The target is translation initiation factor IF-1 from Mycoplasmopsis synoviae.

Target sequence: MAKDAIKLRAKVLEAYSMDDYLVELENKQQIKAKISGKMRVNRIRILPGDLVDVELSSYDLTKGRITYRHK

Starting minibinder: GPPFPDSVTATYKLNYTFDGVTRSIEFTVTLPKEVKPKDIKRAIRSVKREIRKALKEKGDKGGKLDPKSIEKLKGKFSTKQNTLVLIAIHELN

Here is the predicted structure of the unmutated complex.
Amino acid sequence: MAKDAIKLRAKVLEAYSMDDYLVELENKQQIKAKISGKMRVNRIRILPGDLVDVELSSYDLTKGRITYRHK
Amino acid sequence: GPPFPDSVTATYKLNYTFDGVTRSIEFTVTLPKEVKPKDIKRAIRSVKREIRKALKEKGDKGGKLDPKSIEKLKGKFSTKQNTLVLIAIHELN
């Protein structure tokens, strides 16, 4: 089976901590998302209003991982 | 494969662009009532099939879908089910 990395676009609404955010999917649903380890190591800053890519696991579609910040 | 044994149905409206013109489709999808990891790939394929069918009926196969325009017209889907629909839209683009 192919690896099930599910990627969606989202807008950051709120930062709960350095790693934890509330994001709004394109269908207006809100989910929690954490920055990826790669973004953390690269010290990418995420601010409310930012447009991000969010990956979901096939095992938990209600939580995401932020993997990219669009400018 | 066979349909999902315990399923729910919802109808959506979705805008798309084809040759610079914006139009909409309506499509109806049937998804499992309980979304288990083993069903996710088949569920996504089912949504994609319905969207493709609706585009083909409009003569606009290959239209660029606008995920932000998605609107549920009928039915009750959970957050997981609505997310599967959004995923399918992105995979088709």
């Amino acid at each position: 089976m192919a690896k099930d990395a599910i990627k969606l676009r989202a807008k950051v609404l709120e930062a709960y901590s350095m790693d934890d955010y509330l994001v709004e999917l394109e269908n207006k649903q809100q989910i929690k998302a954490k920055i990826s380890g790669k973004m953390r190591v690269n010290r990418i800053r995420i601010l409310p209003g930012d447009l991000v890519d969010v990956e979901l696991s096939s095992y938990d579609l209600t939580k995401g991982r932020i993997t990219y910040r669009h400018k | 494969g066979p349909p999902f044994p315990d399923s729910v149905t919802a109808t959506y409206k979705l805008n798309y662009t084809f040759d610079g013109v914006t139009r909409s489709i309506e499509f109806t999808v049937t998804l499992p009532k309980e979304v288990k990891p083993k069903d996710i790939k088949r569920a996504i394929r089912s949504v994609k099939r319905e969207i493709r069918k609706a585009l083909k009926e409009k003569g606009d196969k290959g239209g660029k879908l606008d995920p932000k325009s998605i609107e549920k017209l009928k039915g009750k889907f959970s957050t997981k089910q609505n997310t599967l629909v959004l995923i399918a839209i992105h995979e088709l683009n």

Nothing here rests on experimental measurement; the structures and binding outcomes are all predictions.

Scoring of Leu86Ile against the target places its predicted binding below that of the starting design. Leu86, on the binder's second helix, lies against target Leu8, Leu25 and Asn27. The isoleucine version cannot be placed on the target with confidence, so there are no new contacts to inspect, but branching next to the backbone may fit this spot poorly. Leucine stays.

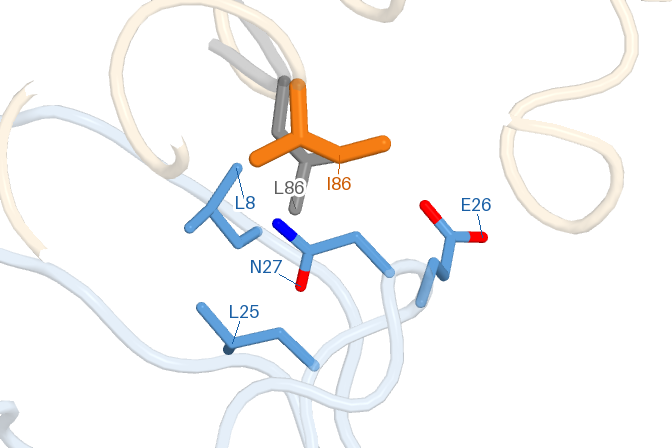
Leu86Ile, with the old side chain in gray, the new one in orange, and target Leu8, Leu25, Glu26 and Asn27 in blue. Throughout, dashed lines are the polar contacts of just the one model drawn; only those that persist from model to model count as bonds in the text.

Swapping in Ile70His/Leu86Ile is predicted to leave a far weaker binder. Ile70, in a binder loop, originally rests on target Asn27, and again the variant has no reliable docked position. The drop is larger than with Leu86Ile alone, which suggests that the more polar histidine adds a cost of its own. Neither change is kept.

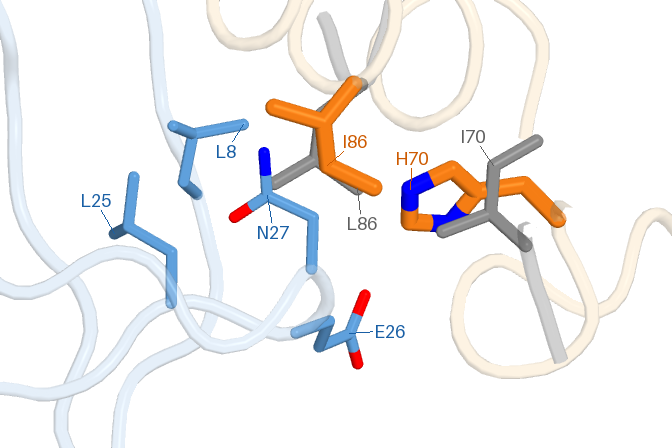
Ile70His/Leu86Ile beside target Leu8, Leu25, Glu26 and Asn27.

The Lys80Tyr variant is modelled as binding about as well as the starting design. On the second helix, tyrosine keeps the lysine's contacts with target Leu61 and Thr62 and adds a hydrogen bond to the Thr62 backbone. Meanwhile, a hydrogen bond to target Gln29 passes from binder Thr83 to Thr79. The extra bond brings no clear benefit, and the starting design remains the current lead.

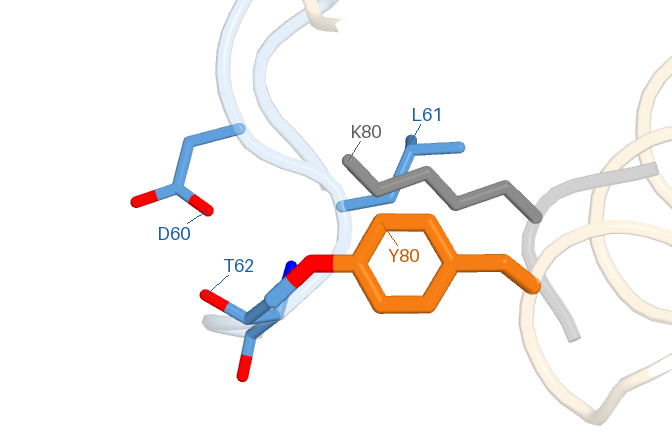
Lys80Tyr with target Asp60, Leu61 and Thr62.

Scoring puts Lys68Ser/Thr83Ile far above the current lead in predicted binding. Thr83, on the second helix, offers a hydrogen bond to target Gln29, whereas isoleucine settles against target Leu25 and Leu61. Binder Thr79 takes over the bond to Gln29, and binder Asn82 gains a backbone hydrogen bond with target Asn27. In the loop, Ser68 only grazes target Glu26, which the lysine leans on. Covering two leucines with a nonpolar side chain while Gln29 keeps a partner seems the likeliest explanation, although this step does not separate the changes. Both are carried forward.

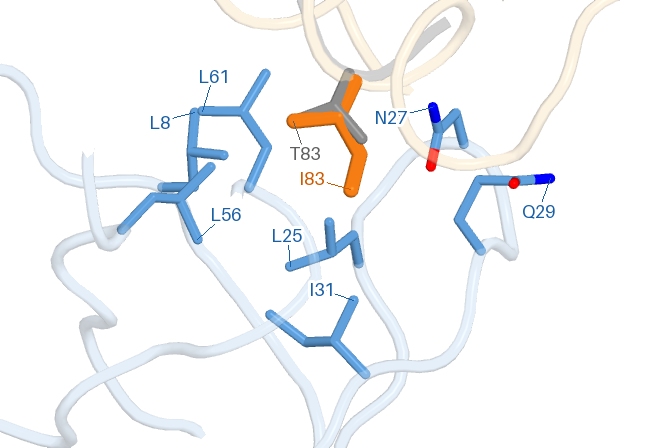
Thr83Ile among target residues including Leu25, Gln29, Leu56 and Leu61.

Introducing Tyr12Phe is expected to make the binder stronger. Position 12 is on the binder's first strand, and neither ring holds a lasting contact with the target, so the interface does not explain the gain. Losing the hydroxyl might suit the binder's own packing, but that is conjecture. Phe12 joins the current lead.

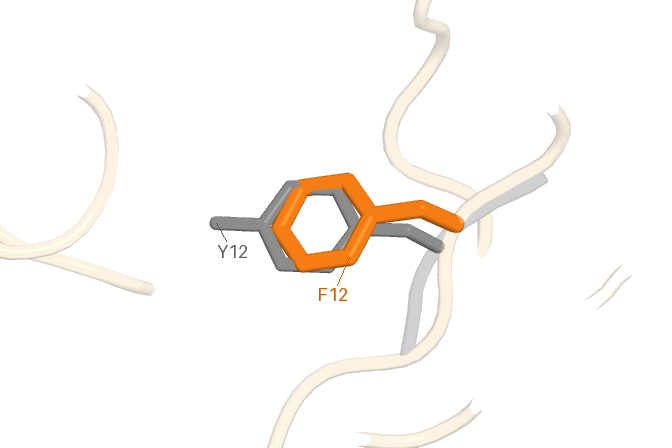
Tyr12Phe, with no target residue near enough to be drawn.

The Lys80Ala/Asn82Gln variant is a stronger predicted binder than the current lead. Both positions are on the second helix. Gln82 keeps the backbone hydrogen bond with target Asn27 and the packing against target Gln29, and, being one methylene longer, now also hydrogen bonds to Gln29. Ala80 gives up the lysine's contact with target Thr62 almost entirely, but alanine is a good helix former. Either the added reach or a steadier helix could be responsible, and the pair is adopted together.

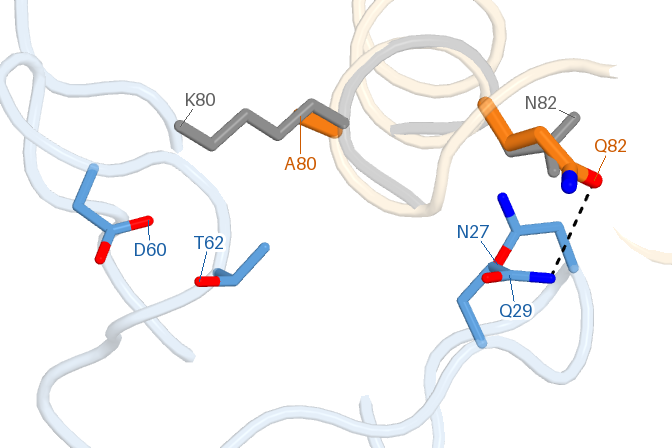
Lys80Ala/Asn82Gln with target Asn27, Gln29, Asp60 and Thr62.

Gln82Thr scores far below the current lead in computed binding. Threonine hardly reaches target Asn27 or Gln29, and the glutamine's hydrogen bonds to them disappear. The disturbance spreads, with binder Pro67 and Leu86 coming away from target Glu26 and binder Ile87 shifting from target Leu8 to Leu56 and Leu61. A short, beta-branched residue probably suits neither the helix nor the distance to these polar partners. Gln82 is retained.

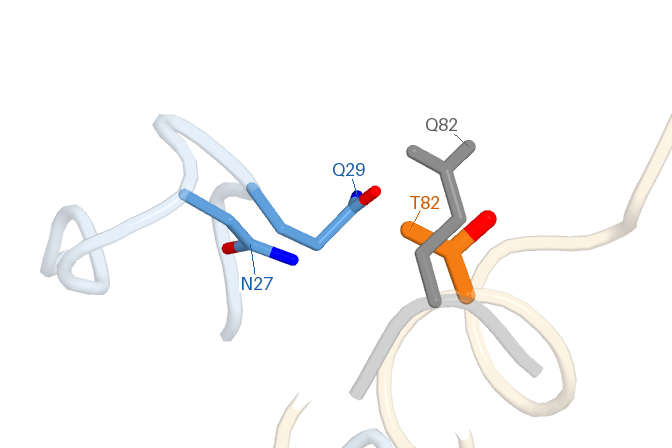
Gln82Thr facing target Asn27 and Gln29.

Swapping in Pro67Asn leaves predicted binding about where it is. Like proline, asparagine at this loop position sits against target Glu26, and its amide adds a hydrogen bond to it. However, binder His90 loses its own bond to that glutamate, so the step looks like an exchange of one partner for another. The current lead keeps its proline.

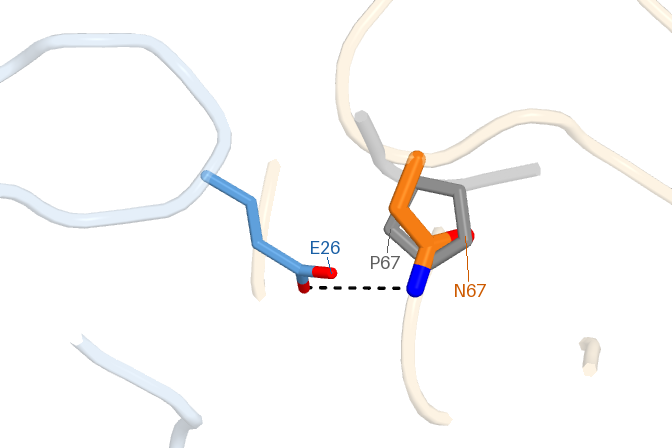
Pro67Asn next to target Glu26.

The Glu71Gln/Gln82Asn variant is essentially no different from the current lead in modelled binding. Position 71, on the binder's third strand, makes no persistent target contact with either side chain. Asn82 loses the extra hydrogen bond to target Gln29 but still lies against it and keeps the backbone bond with target Asn27. Unless Gln71 compensates, that extra bond appears to matter little, which cautions against crediting it with the earlier gain from Lys80Ala/Asn82Gln. The current lead is unchanged.

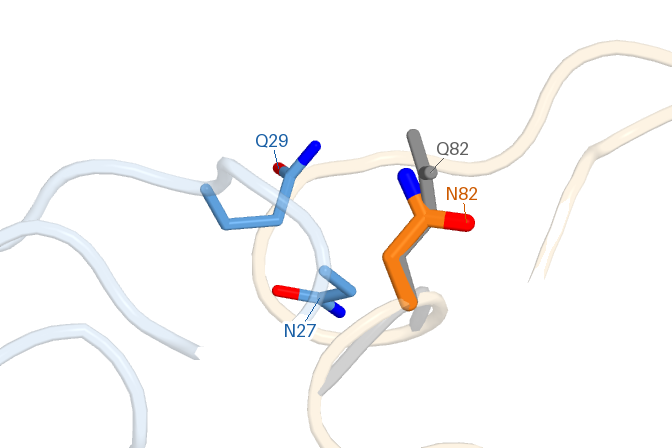
Gln82Asn alongside target Asn27 and Gln29.

Scoring of Ile83His puts its expected binding far below that of the current lead. Isoleucine bridges target Leu25 and Leu61, while histidine touches target Leu25, Gln29 and Leu56 and hydrogen bonds to the Leu61 backbone. Its neighbours suffer, though: binder Thr79 lets go of target Gln29, and binder Gln82 loses its backbone bond with target Asn27. A polar ring seems ill suited to this nonpolar patch, however many residues it reaches. Ile83 stays.

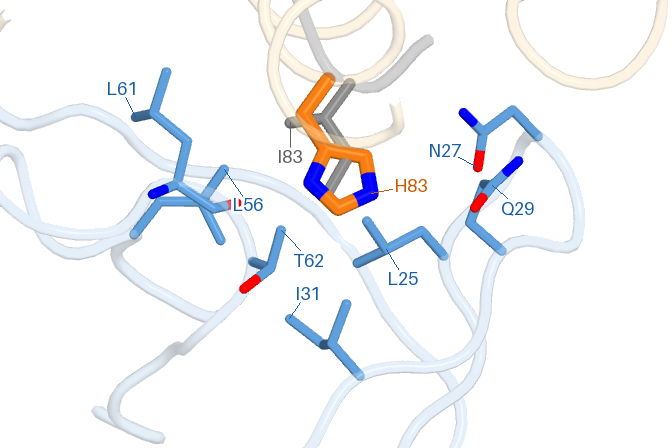
Ile83His among target residues including Leu25, Gln29, Leu56 and Leu61.

Putting in Pro67His is predicted to weaken binding. Histidine only brushes target Glu26, where proline makes steady contact, and binder Leu86 comes off target Leu25. Since asparagine is tolerated here, the loss of proline's rigidity is unlikely to be the whole reason. More plausibly, the loop needs a compact residue that can stay close to Glu26. The change is dropped.

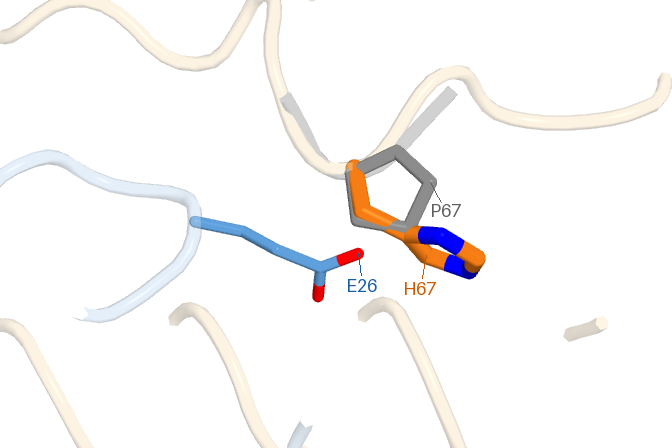
Pro67His with target Glu26.

The Ile40Val variant roughly matches the current lead in predicted affinity. On the binder's first helix, isoleucine touches target Ser58 and Leu61, and the shorter valine reaches only Ser58. Binder Ala80 picks up a contact with Leu61, which may offset the loss. Isoleucine remains in place after this step.

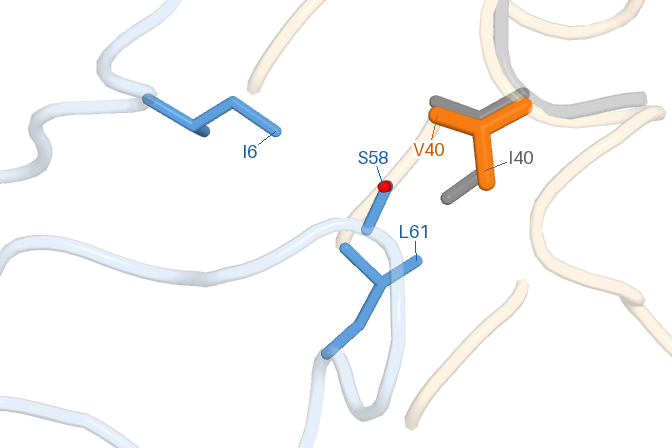
Ile40Val near target Ile6, Ser58 and Leu61.

Scoring places Gln82Tyr/His90Phe far below the current lead in modelled binding. Both new rings on the second helix preserve the old packing, Tyr82 against target Gln29 and Phe90 against target Leu8, and the backbone bond with target Asn27 survives. What goes is the hydrogen bonding from position 82 to target Gln29 and from position 90 to target Glu26, along with nearby contacts made by binder Ile70, Thr79 and Leu86. Each of those bonds is lost in an earlier step at little cost, so their combined loss or the added bulk may be the trouble. Neither change can be blamed alone, and neither is kept.

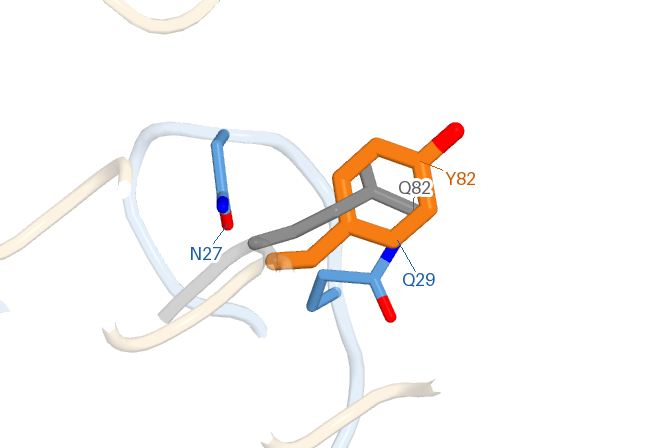
Gln82Tyr beside target Asn27 and Gln29.

Swapping in Ile40Phe gives a slightly stronger binder by prediction. The ring stays on target Leu61 but gives up the isoleucine's contact with target Ser58, and binder Ile87 leaves target Leu8. No new contact accounts for the small gain, though a broad aromatic face may cover Leu61 a little better than isoleucine or valine can. Phe40 is carried forward.

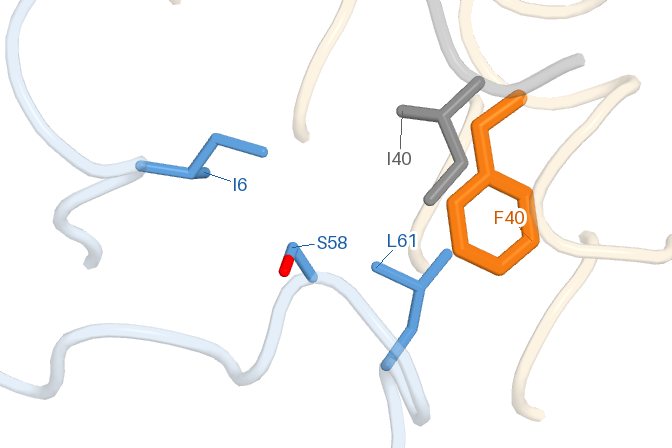
Ile40Phe with target Ile6, Ser58 and Leu61.

The Leu84Thr variant is computed to bind more weakly than the current lead. Leu84 reaches from the second helix to target Leu61, which the smaller, more polar threonine scarcely meets. Binder Phe40 gains contacts with target Ser58 and Tyr59, but these apparently do not replace the packing between the two leucines. Leu84 is kept.

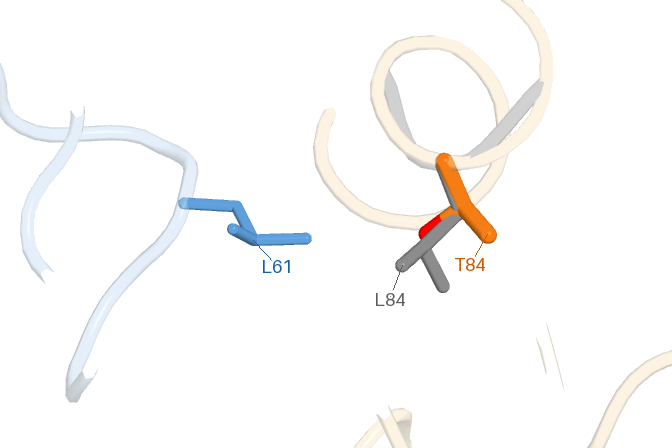
Leu84Thr opposite target Leu61.

Scoring of Leu84Trp leaves it below the current lead in predicted binding. Tryptophan maintains the contact with target Leu61, but binder Phe40 moves off that leucine onto target Ile6 and Ser58, and binder Thr79 parts from target Thr62. The indole probably crowds the site. Together with the threonine result, this points to a medium-sized nonpolar residue at position 84, and leucine again stays.

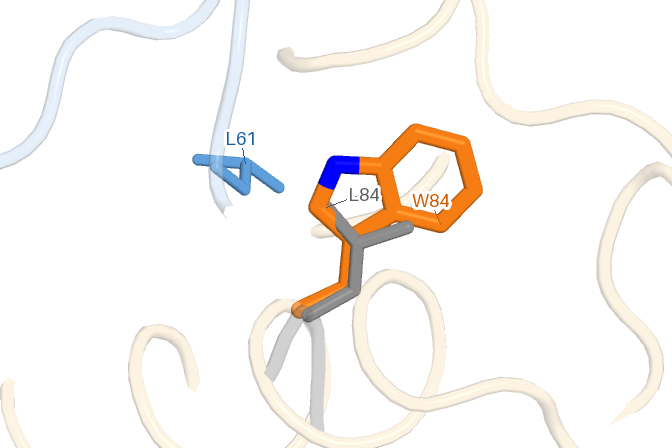
Leu84Trp with target Leu61.

Introducing Glu91Ile is expected to leave a weaker binder. Near the end of the second helix, glutamate makes only glancing contact with target Met1, and isoleucine finds no regular partner. The hydrogen bonds from binder Gln82 to target Gln29 and from binder His90 to target Glu26 both disappear. The direct contacts explain little, so the effect may come through the shape or seating of the helix. Glu91 is retained.

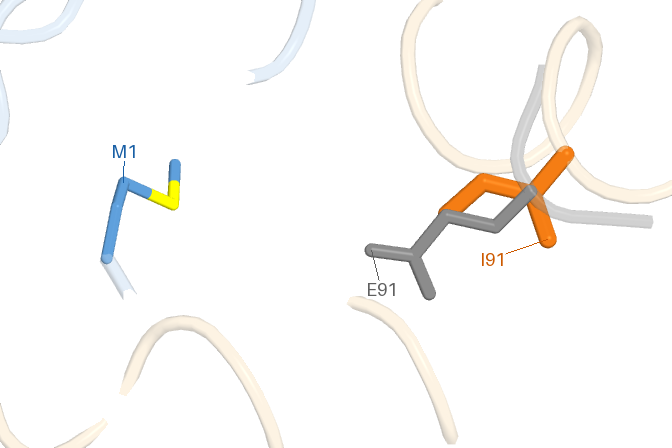
Glu91Ile near target Met1.

The Lys33Leu/Ser68Ala variant is about level with the current lead in predicted binding. Both are binder loop positions. Residue 33 has no sustained target contact before or after, and Ala68 skims target Glu26 just as serine does. A salt bridge appears between binder Lys41 and target Asp4 without evident benefit, and the pair is not adopted.

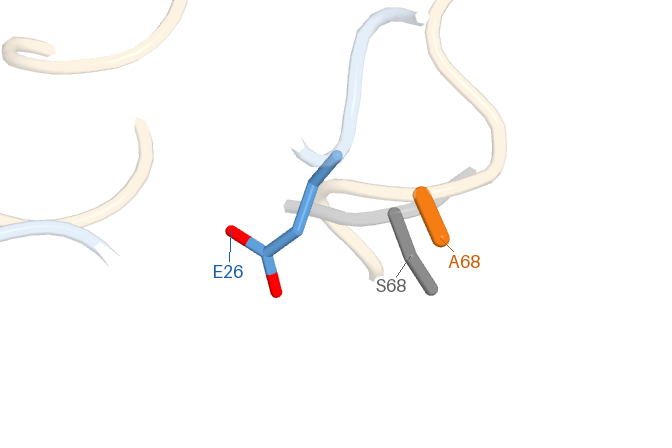
Ser68Ala beside target Glu26.

The best design overall carries Tyr12Phe/Ile40Phe/Lys68Ser/Lys80Ala/Asn82Gln/Thr83Ile. It is predicted to bind far better than the starting design, and its interface is modelled with confidence.

Final sequence: GPPFPDSVTATFKLNYTFDGVTRSIEFTVTLPKEVKPKDFKRAIRSVKREIRKALKEKGDKGGKLDPSSIEKLKGKFSTAQQILVLIAIHELN

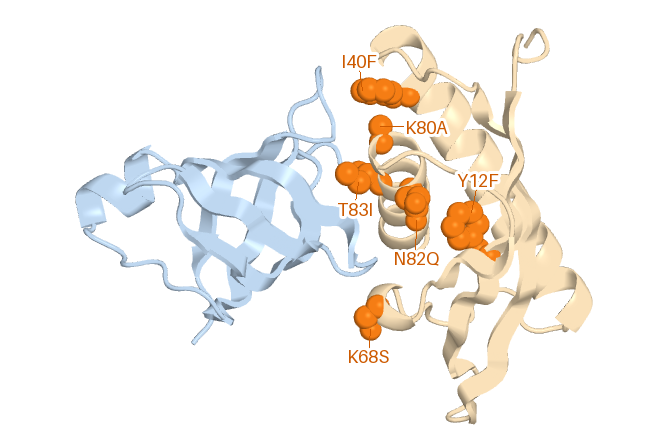
The whole final complex, with the target in pale blue, the binder in pale orange and the side chains that differ from the start as orange spheres.

For this target, the predictions favor a helix that lays well-fitted aliphatic side chains across a leucine-rich surface. Binder Ile83 spans target Leu25 and Leu61, binder Leu84 meets Leu61 as well, binder Leu86 covers target Leu8 and Leu25 through Asn27, and binder Ile87 rests on target Ile6 and Leu56. From the first helix, Pro37 touches target Tyr59 and Phe40 closes in on target Leu61. Position 40 accepts nonpolar residues of several sizes, with a slight preference for phenylalanine.

Along the target's polar edge of Glu26, Asn27 and Gln29, the favored arrangement has binder Thr79 bonded to Gln29, a glutamine or asparagine at binder position 82, and binder His90 bonded to Glu26. The binder's loop supports this with Ile70 against Asn27 and a compact residue, proline or asparagine, at position 67. Binder positions 68 and 80 appear more forgiving, and away from the interface phenylalanine is preferred to tyrosine at position 12.

The predictions argue against histidine at binder positions 67 and 83, threonine at 82, a small polar or very bulky residue at 84, isoleucine at 86 or 91, and the pairing of Tyr82 with Phe90. They give little reward for an added hydrogen bond or salt bridge as such, and generally favor side chains that fit the target's leucines while leaving the neighbouring polar contacts in place.